# Fitting an antibody to an NfeD-like domain

The surface this antibody covers combines an acidic loop, a neighbouring loop, and strands bearing valines and lysines. It belongs to an NfeD-like C-terminal domain-containing protein from a Chloroflexota bacterium.

Target sequence: MLRQAESSESFSLQDMVGSTGRVSVAIPANKFGTVMISFAGASHNMTATADDEIAAGKQVKVVSVAGTNLVVTPTSVATNEGARSDA

Starting antibody Fv: VH: QVHLVQSGSELKKPGASVKVSCKASGYIYPYSTFKWVRQAPGQGLEWMGWILRVIGEPAYAQGFTGRFVFSLDTSVDTAFLEISSLKTEDTGIYYCATRDPSGDFGNFNPSGGRGVWGRGTLVTVSS VL: QSVLTQPPSASGTPGQSVNISCSGSSSNIGIYSVYWYQQLPGTAPKLLIYRSDERPSGVPDRFSGSKSDTSASLAISGLRSEDEADYYCATYDDDAEISLFGGGTKLTVL

Here is the predicted structure of the unmutated complex.
Amino acid sequence: MLRQAESSESFSLQDMVGSTGRVSVAIPANKFGTVMISFAGASHNMTATADDEIAAGKQVKVVSVAGTNLVVTPTSVATNEGARSDA
Amino acid sequence: QVHLVQSGSELKKPGASVKVSCKASGYIYPYSTFKWVRQAPGQGLEWMGWILRVIGEPAYAQGFTGRFVFSLDTSVDTAFLEISSLKTEDTGIYYCATRDPSGDFGNFNPSGGRGVWGRGTLVTVSS
Amino acid sequence: QSVLTQPPSASGTPGQSVNISCSGSSSNIGIYSVYWYQQLPGTAPKLLIYRSDERPSGVPDRFSGSKSDTSASLAISGLRSEDEADYYCATYDDDAEISLFGGGTKLTVL
């Protein structure tokens, strides 16, 4: 008898949103590569896609899930803009 | 097919602010970015940065980390570019661009986040 | 600062072929795919080539792209007067952590 169950799952892919990691196999634009994601004290090798091409070794974070794949973006280094005053 | 409709031309004085809108209509790829490009008069194209649609997180090119703010209103699929403390050097055409989702069928044609462009918004900053 | 270098102009006569070069570095073209854009006078840019050598639907096959090492090239065969436009290469750059455009090439068809 097959169990109908999300009631006892240890985790879902959605739980990985917000986790960080690194690209292990380069991600071509609109295609798949792989990432190594740190989650729940372990490393997970996951299939991933992105809006733009991401080279292997780049640091990424998980922003969403598409089917069985993670959607990632490079970790942003955006400068805090609020420090500038009007002149 | 996605279409990007940008707000109309702006004439501003130095020191003012401007907010350019870029409304997407049609199907939008959910994990795409909205990208912003500047073109000064008689000059080439310059990437300003992008905003990630799913979380509203902006990224700015090095020359655009100050007076330039990208934002997003997901309820109406509209991206915004705000420029504060306008200078005459800010005069130019500002384009938005995003991914063309028509290639998502089969995962091998498209254009990525750069295949659909708005028609541009002319911002003129003059005394 | 990372740059993509294009010749500022190119010319040809109808029916000829031209090549437009894009020189980069190991931090951009050496790693990443190259995109080409056509900008007709008074219009928004239009994607001509993606992933260095692929054409979107609706772009004629007389436009072709290639890359080798840290350089890319756009080839236009069978030149037509409507090809008179500005042409830009673009790619991602690891050092700038964003895409770059080349300076643009103005193509004149005589």

All structures and binding changes here come from computer prediction, with nothing measured at the bench. H: and L: mark the antibody's heavy and light chains, each numbered sequentially, and unprefixed residues belong to the target. Each design is compared with the working design, the best one so far.

## 1. L:Ser33

Does L:serine 33 to lysine cost us any predicted binding? This CDR-L1 serine hydrogen-bonds to Glu53 through both backbone and side chain.

Yes, a great deal. The model finds no convincing way to dock the antibody. Lysine looks a natural partner for glutamate, but it is probably too long for a spot where serine fits closely.

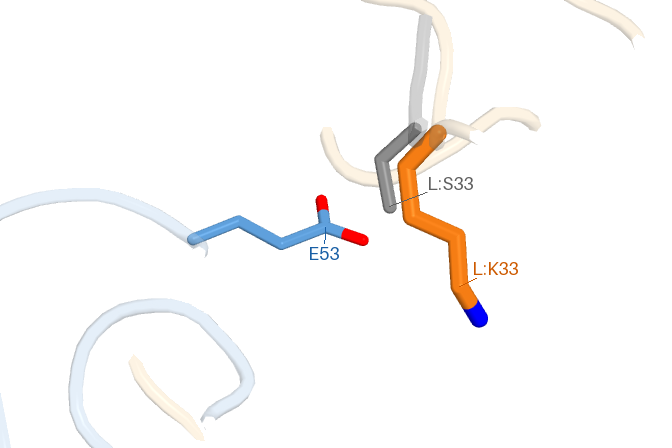
L:serine 33 to lysine beside Glu53, overlaid on the earlier pose, with the old side chain gray, the new one orange and the target blue. Only one of the repeated predictions is pictured each time, with dashes for its possible hydrogen bonds; some don't hold up in repeat predictions, and the text doesn't count them.

## 2. H:Tyr31

Is H:tyrosine 31 to tryptophan predicted to harm or help the complex? In CDR-H1, the tyrosine rests against Ser64, Ala66 and Val71 and hydrogen-bonds to the Val65 backbone.

It helps, and this becomes the working design. Tryptophan keeps only the Ala66 and Val71 contacts, and H:Arg114 loses its salt bridge to Asp52. The contacts alone don't explain the gain, though a broader ring may cover this nonpolar patch better.

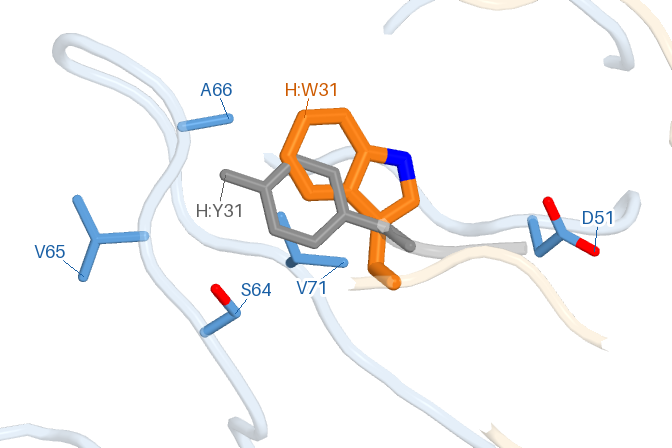
H:tyrosine 31 to tryptophan among Asp51, Ser64, Val65, Ala66 and Val71.

## 3. H:Glu57, H:Phe108 and L:Ser33

Which way does predicted affinity move with H:glutamate 57 to leucine, H:phenylalanine 108 to histidine and L:serine 33 to proline? The glutamate pairs with Lys61, the phenylalanine grazes Phe32, Ala66 and Asn69, and the serine holds Glu53.

Steeply downward, with no reliable pose. Leucine cannot form a salt bridge, and proline has neither a hydroxyl nor a backbone NH to offer Glu53. Either loss could be responsible, and the histidine may contribute too.

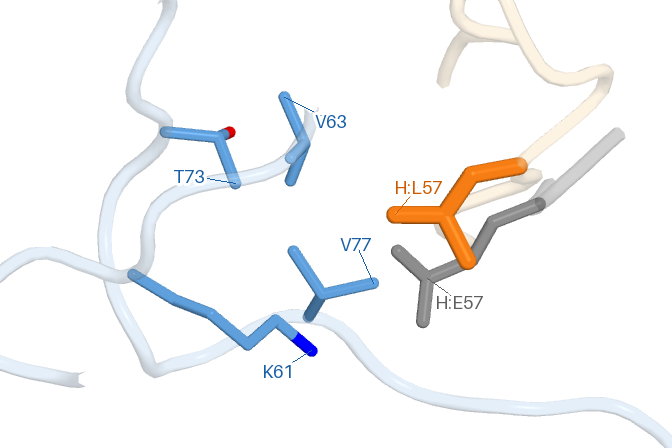
H:glutamate 57 to leucine near Lys61, Val63, Thr73 and Val77.

## 4. H:Trp31, H:Ser111 and L:Glu97

Do H:tryptophan 31 to threonine, H:serine 111 to arginine and L:glutamate 97 to glutamine make a less effective binder in the model? The tryptophan covers Ala66 and Val71, while the serine only brushes Asn30 and the glutamate Ser76.

Yes, far less effective, and the docking becomes uncertain. Shrinking the large ring to threonine plausibly uncovers the nonpolar patch, although its effect cannot be separated from those of the other replacements.

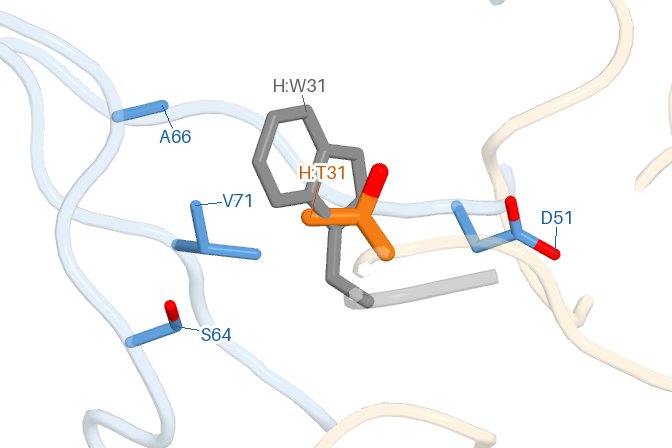
H:tryptophan 31 to threonine, overlaid on the earlier pose near Asp51, Ser64, Ala66 and Val71.

## 5. H:Trp31, H:Pro110 and H:Arg114

Is combining H:tryptophan 31 to tyrosine, H:proline 110 to leucine and H:arginine 114 to valine a predicted upgrade? The tryptophan lies on Ala66 and Val71. In CDR-H3, the proline leans on Asn30 and the arginine has no lasting contact.

No, a severe downgrade. Tyrosine regains its original contacts, leucine touches Ala50 and forms a backbone hydrogen bond with Asn30, and valine stays clear of the target. Undoing design 2 probably explains part of the drop. Losing proline's stiffness, or a positive charge near the acidic loop, may add to it.

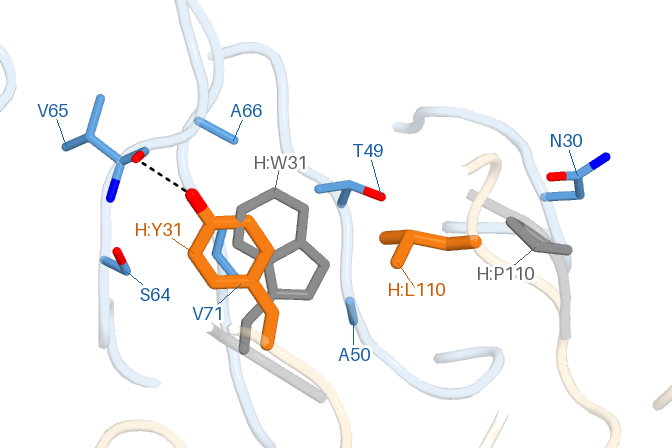
H:tryptophan 31 to tyrosine and H:proline 110 to leucine, with Asn30, Ala50, Ser64, Ala66 and Val71.

## 6. H:Leu52, H:Phe108 and L:Asp94

Do H:leucine 52 to tryptophan, H:phenylalanine 108 to leucine and L:aspartate 94 to asparagine bring stronger predicted binding? The CDR-H2 leucine sits on Val63 and Thr73, the phenylalanine is peripheral, and the CDR-L3 aspartate forms a salt bridge with Lys58.

No, binding weakens and the pose shifts. Tryptophan hydrogen-bonds to Thr73 but leaves Val63, the new leucine meets Ala66, and asparagine loses the salt bridge. Packing on Asp51 and Val77 also slips, perhaps because the bulky ring displaces the antibody.

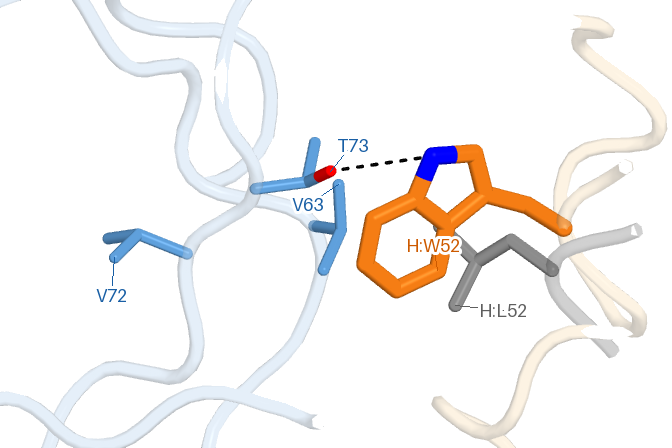
H:leucine 52 to tryptophan beside Val63, Val72 and Thr73.

## 7. H:Ser32, H:Ile55 and H:Gly112

Is there a predicted cost to H:serine 32 to aspartate, H:isoleucine 55 to alanine and H:glycine 112 to proline? The serine skims Asp51, the isoleucine skims Lys61 and Val63, and the glycine makes no regular contact.

Yes, a heavy one, and no dependable pose emerges. The new aspartate may repel Asp51, or proline may force CDR-H3 out of a shape that glycine allows. Even lightly engaged positions can matter.

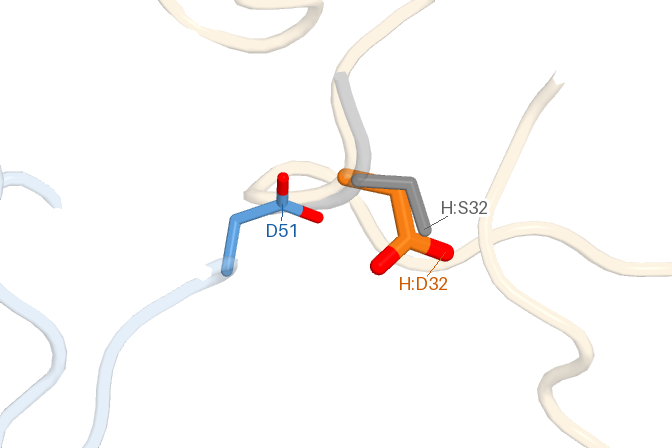
H:serine 32 to aspartate next to Asp51.

## 8. H:Leu52, H:Arg99 and L:Asp94

Does the modelled complex suffer or benefit from H:leucine 52 to glutamine, H:arginine 99 to serine and L:aspartate 94 to glutamate? The leucine contacts Val63 and Thr73. The CDR-H3 arginine grips Asp51 by a salt bridge and a bond to its backbone, and the aspartate pairs with Lys58.

It suffers badly. Glutamine retains only Thr73, serine offers Asp51 just a hydrogen bond, and glutamate hardly reaches Lys58. H:Lys35 also loses its salt bridge to Asp51, so stripping positive partners from that residue is a likely part of the problem.

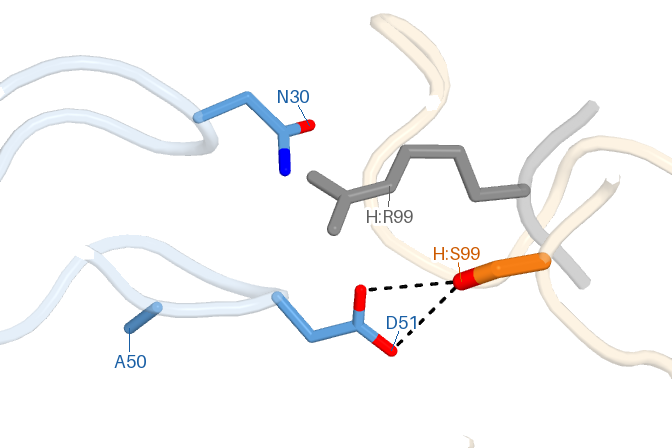
H:arginine 99 to serine near Asn30, Ala50 and Asp51.

## 9. H:Ile55, L:Tyr92 and L:Glu97

Where does computed affinity go with H:isoleucine 55 to threonine, L:tyrosine 92 to isoleucine and L:glutamate 97 to asparagine? The isoleucine is at the fringe of Lys61 and Val63. In CDR-L3, the tyrosine has no persistent contact and the glutamate just reaches Ser76.

Upward, and all three enter the working design. Threonine settles on Val63, isoleucine meets Glu53, and asparagine hydrogen-bonds to Lys58 and Ser76 while resting on Pro74. L:Tyr32 adds Ile54, and L:Asp94 adds a backbone bond to Lys58. Smaller side chains may let the loops seat closer, but the credit belongs to the set.

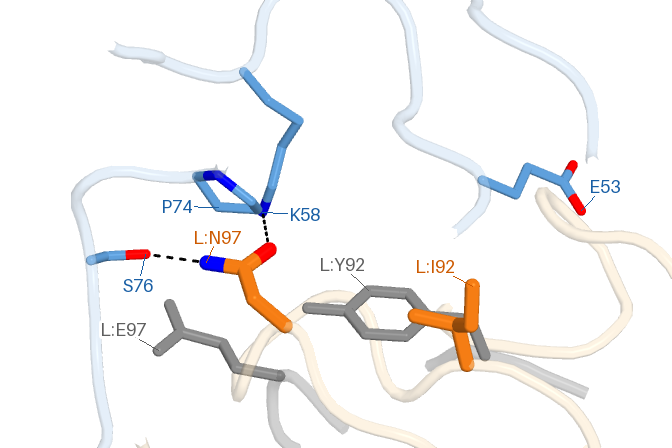
L:glutamate 97 to asparagine and L:tyrosine 92 to isoleucine, with Glu53, Lys58, Pro74 and Ser76.

## 10. L:Ile31, L:Tyr32 and L:Tyr35

Do L:isoleucine 31 to phenylalanine, L:tyrosine 32 to tryptophan and L:tyrosine 35 to histidine leave the binder less effective in prediction? All are in CDR-L1, where L:Ile31 grazes Glu53 and Ala55, L:Tyr32 lies along Glu53, Ile54 and Ala55, and L:Tyr35 touches Ala29.

Yes, much less effective, and the model cannot place the antibody with confidence. Two enlarged neighbours may crowd the loop that holds Glu53, while histidine may cover Ala29 poorly.

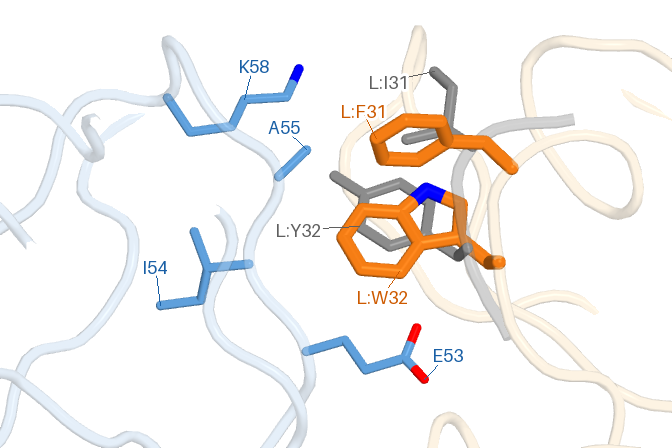
L:tyrosine 32 to tryptophan and L:isoleucine 31 to phenylalanine, facing Glu53, Ile54, Ala55 and Lys58.

## 11. L:Tyr32 and L:Asp94

Does the model see an upgrade in L:tyrosine 32 to tryptophan with L:aspartate 94 to glutamate? The tyrosine spans Glu53 to Ala55, and the aspartate holds Lys58 by a salt bridge and a backbone hydrogen bond.

No, a downgrade. Glutamate keeps both bonds, tryptophan extends to Lys58, and H:Phe108 picks up Phe32. However, L:Asn97 loses its hydrogen bond to Lys58, suggesting that the larger side chains disturb the arrangement around that lysine.

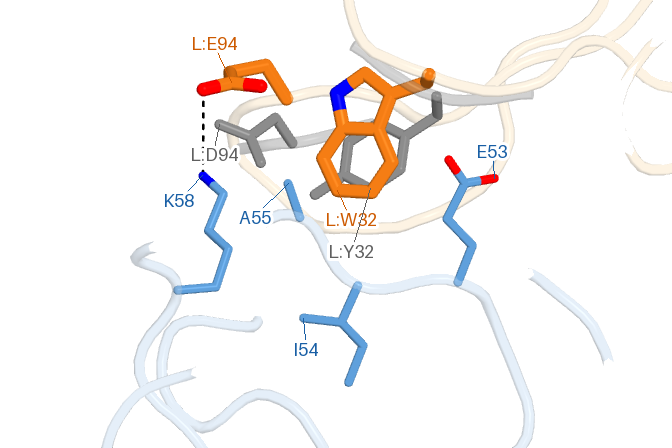
L:tyrosine 32 to tryptophan and L:aspartate 94 to glutamate, with Glu53, Ile54, Ala55 and Lys58.

## 12. L:Arg51

Does L:arginine 51 to glutamine strengthen predicted binding? This CDR-L2 arginine hydrogen-bonds to the Ala29 backbone and presses against Ala29 and Lys31, whose positive charge it shares.

No, binding roughly matches the working design, which keeps its arginine. Glutamine makes only a faint contact with Ala29. Relief from charge repulsion may offset the lost bond and packing.

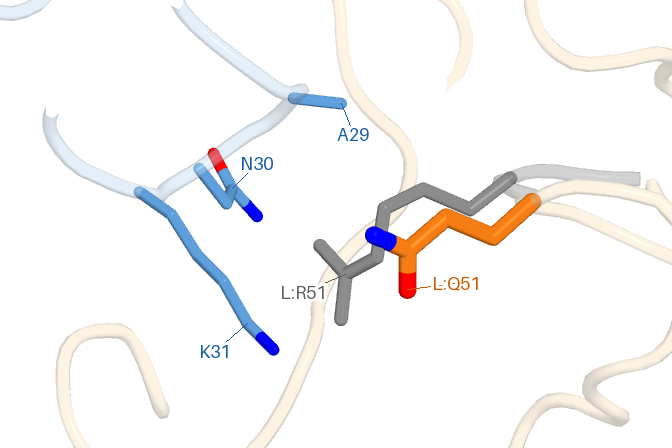
L:arginine 51 to glutamine beside Ala29, Asn30 and Lys31.

## 13. H:Leu52 and H:Arg99

Do H:leucine 52 to tryptophan and H:arginine 99 to threonine cost any computed binding? The leucine rests on Val63, and the arginine bonds to Asn30 and Asp51, forming a salt bridge with the latter.

Yes, binding falls and the pose moves. Tryptophan trades Val63 for Thr73, and threonine keeps only a hydrogen bond to Asp51. H:Gly112 gains a backbone bond to Asp52, but H:Lys35 loses its salt bridge there and H:Val54 leaves Val63. As in design 6, the ring may be too bulky, and the missing charge probably compounds this.

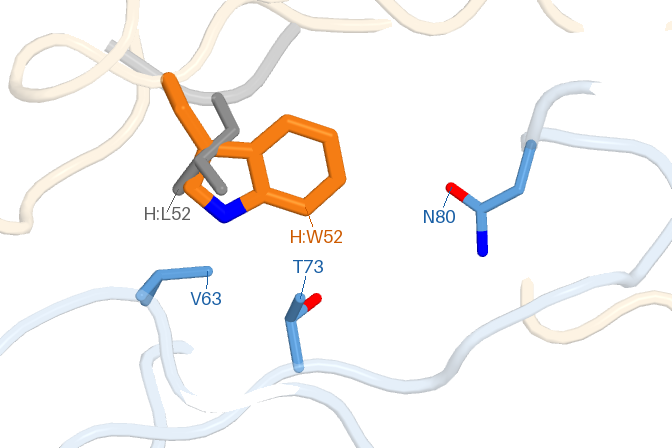
H:leucine 52 to tryptophan near Val63, Thr73 and Asn80.

## 14. H:Pro30 and L:Ile98

Are H:proline 30 to aspartate and L:isoleucine 98 to valine expected to hurt or help? Neither the CDR-H1 proline nor the CDR-L3 isoleucine touches the target consistently.

They help, and both join the working design. Aspartate hydrogen-bonds to Ser64, valine makes no stable contact, and H:Trp50 now packs against Val77. The new hydrogen bond is the most direct explanation, though valine could act through loop shape.

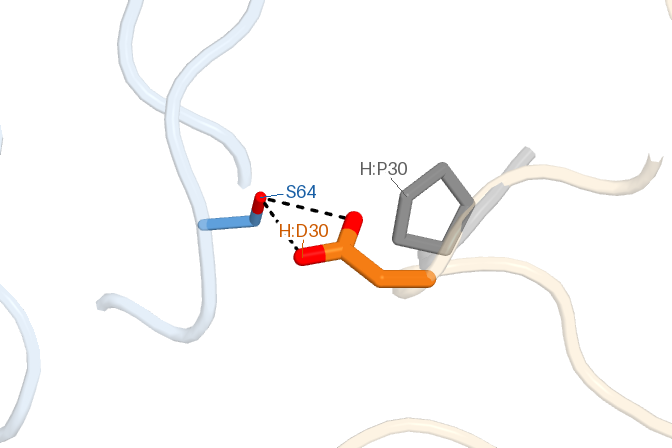
H:proline 30 to aspartate beside Ser64.

## 15. H:Phe108 and H:Gly113

Which direction does predicted affinity take with H:phenylalanine 108 to leucine and H:glycine 113 to aspartate? Both are in CDR-H3, where the phenylalanine now has no steady contact and the glycine brushes Asn30.

It stays about level, so neither is kept. The new residues do not engage the target, which may be why they are tolerated. H:Trp50 loses its Val77 contact at no evident cost.

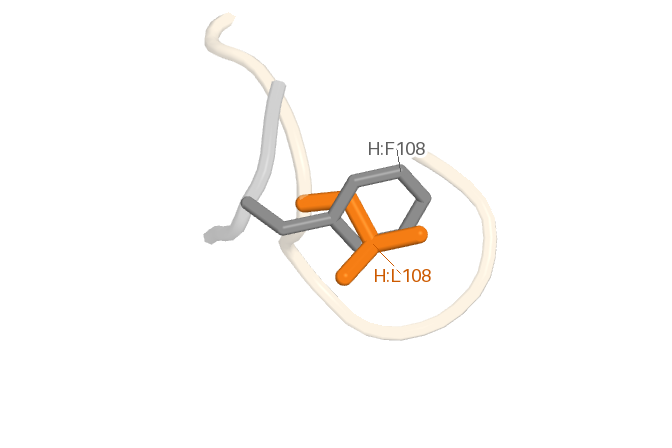
H:phenylalanine 108 to leucine, with no target residue close enough to draw.

## What this target wants

The best overall is design 14, with a confidently modelled interface and far better predicted binding than the start. It carries H:Asp30, H:Trp31, H:Thr55, L:Ile92, L:Asn97 and L:Val98.

Final sequence: VH: QVHLVQSGSELKKPGASVKVSCKASGYIYDWSTFKWVRQAPGQGLEWMGWILRVTGEPAYAQGFTGRFVFSLDTSVDTAFLEISSLKTEDTGIYYCATRDPSGDFGNFNPSGGRGVWGRGTLVTVSS VL: QSVLTQPPSASGTPGQSVNISCSGSSSNIGIYSVYWYQQLPGTAPKLLIYRSDERPSGVPDRFSGSKSDTSASLAISGLRSEDEADYYCATIDDDANVSLFGGGTKLTVL

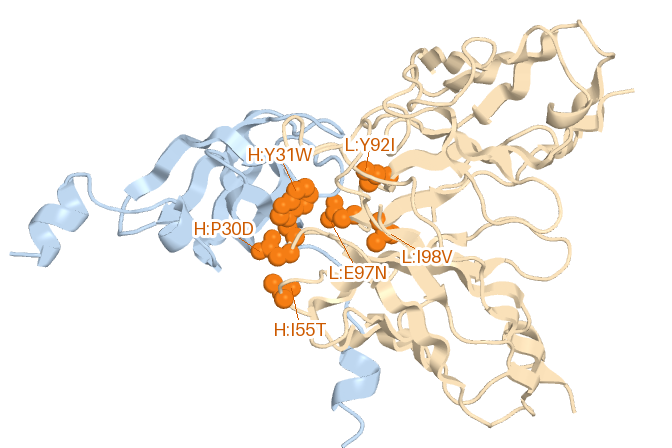
The final complex, with the target pale blue, the antibody pale orange and the changed side chains as orange spheres.

At the acidic loop, the predictions favor positive partners for Asp51 and Asp52, namely H:Lys35, H:Arg99 and H:Arg114, plus hydrogen bonds from H:Thr33. Glu53 suits the small, polar L:Ser33, flanked by L:Tyr32 and L:Ile92.

On the strands, they favor a broad aromatic at H:31 over Val71, with the hydrogen-bonding H:Asp30 at Ser64 and the modestly sized H:Leu52, H:Val54 and H:Thr55 around Val63. The target's lysines take acidic partners, H:Glu57 for Lys61 and L:Asp94 for Lys58, with L:Asn97 linking Lys58 to Ser76.

The clearest thing to avoid is lysine at L:33. On evidence from combined replacements, the predictions also disfavor tryptophan at H:52 or L:32, a short neutral residue at H:99, and an acid at H:32 beside Asp51. L:51, H:108 and H:113 appear more forgiving.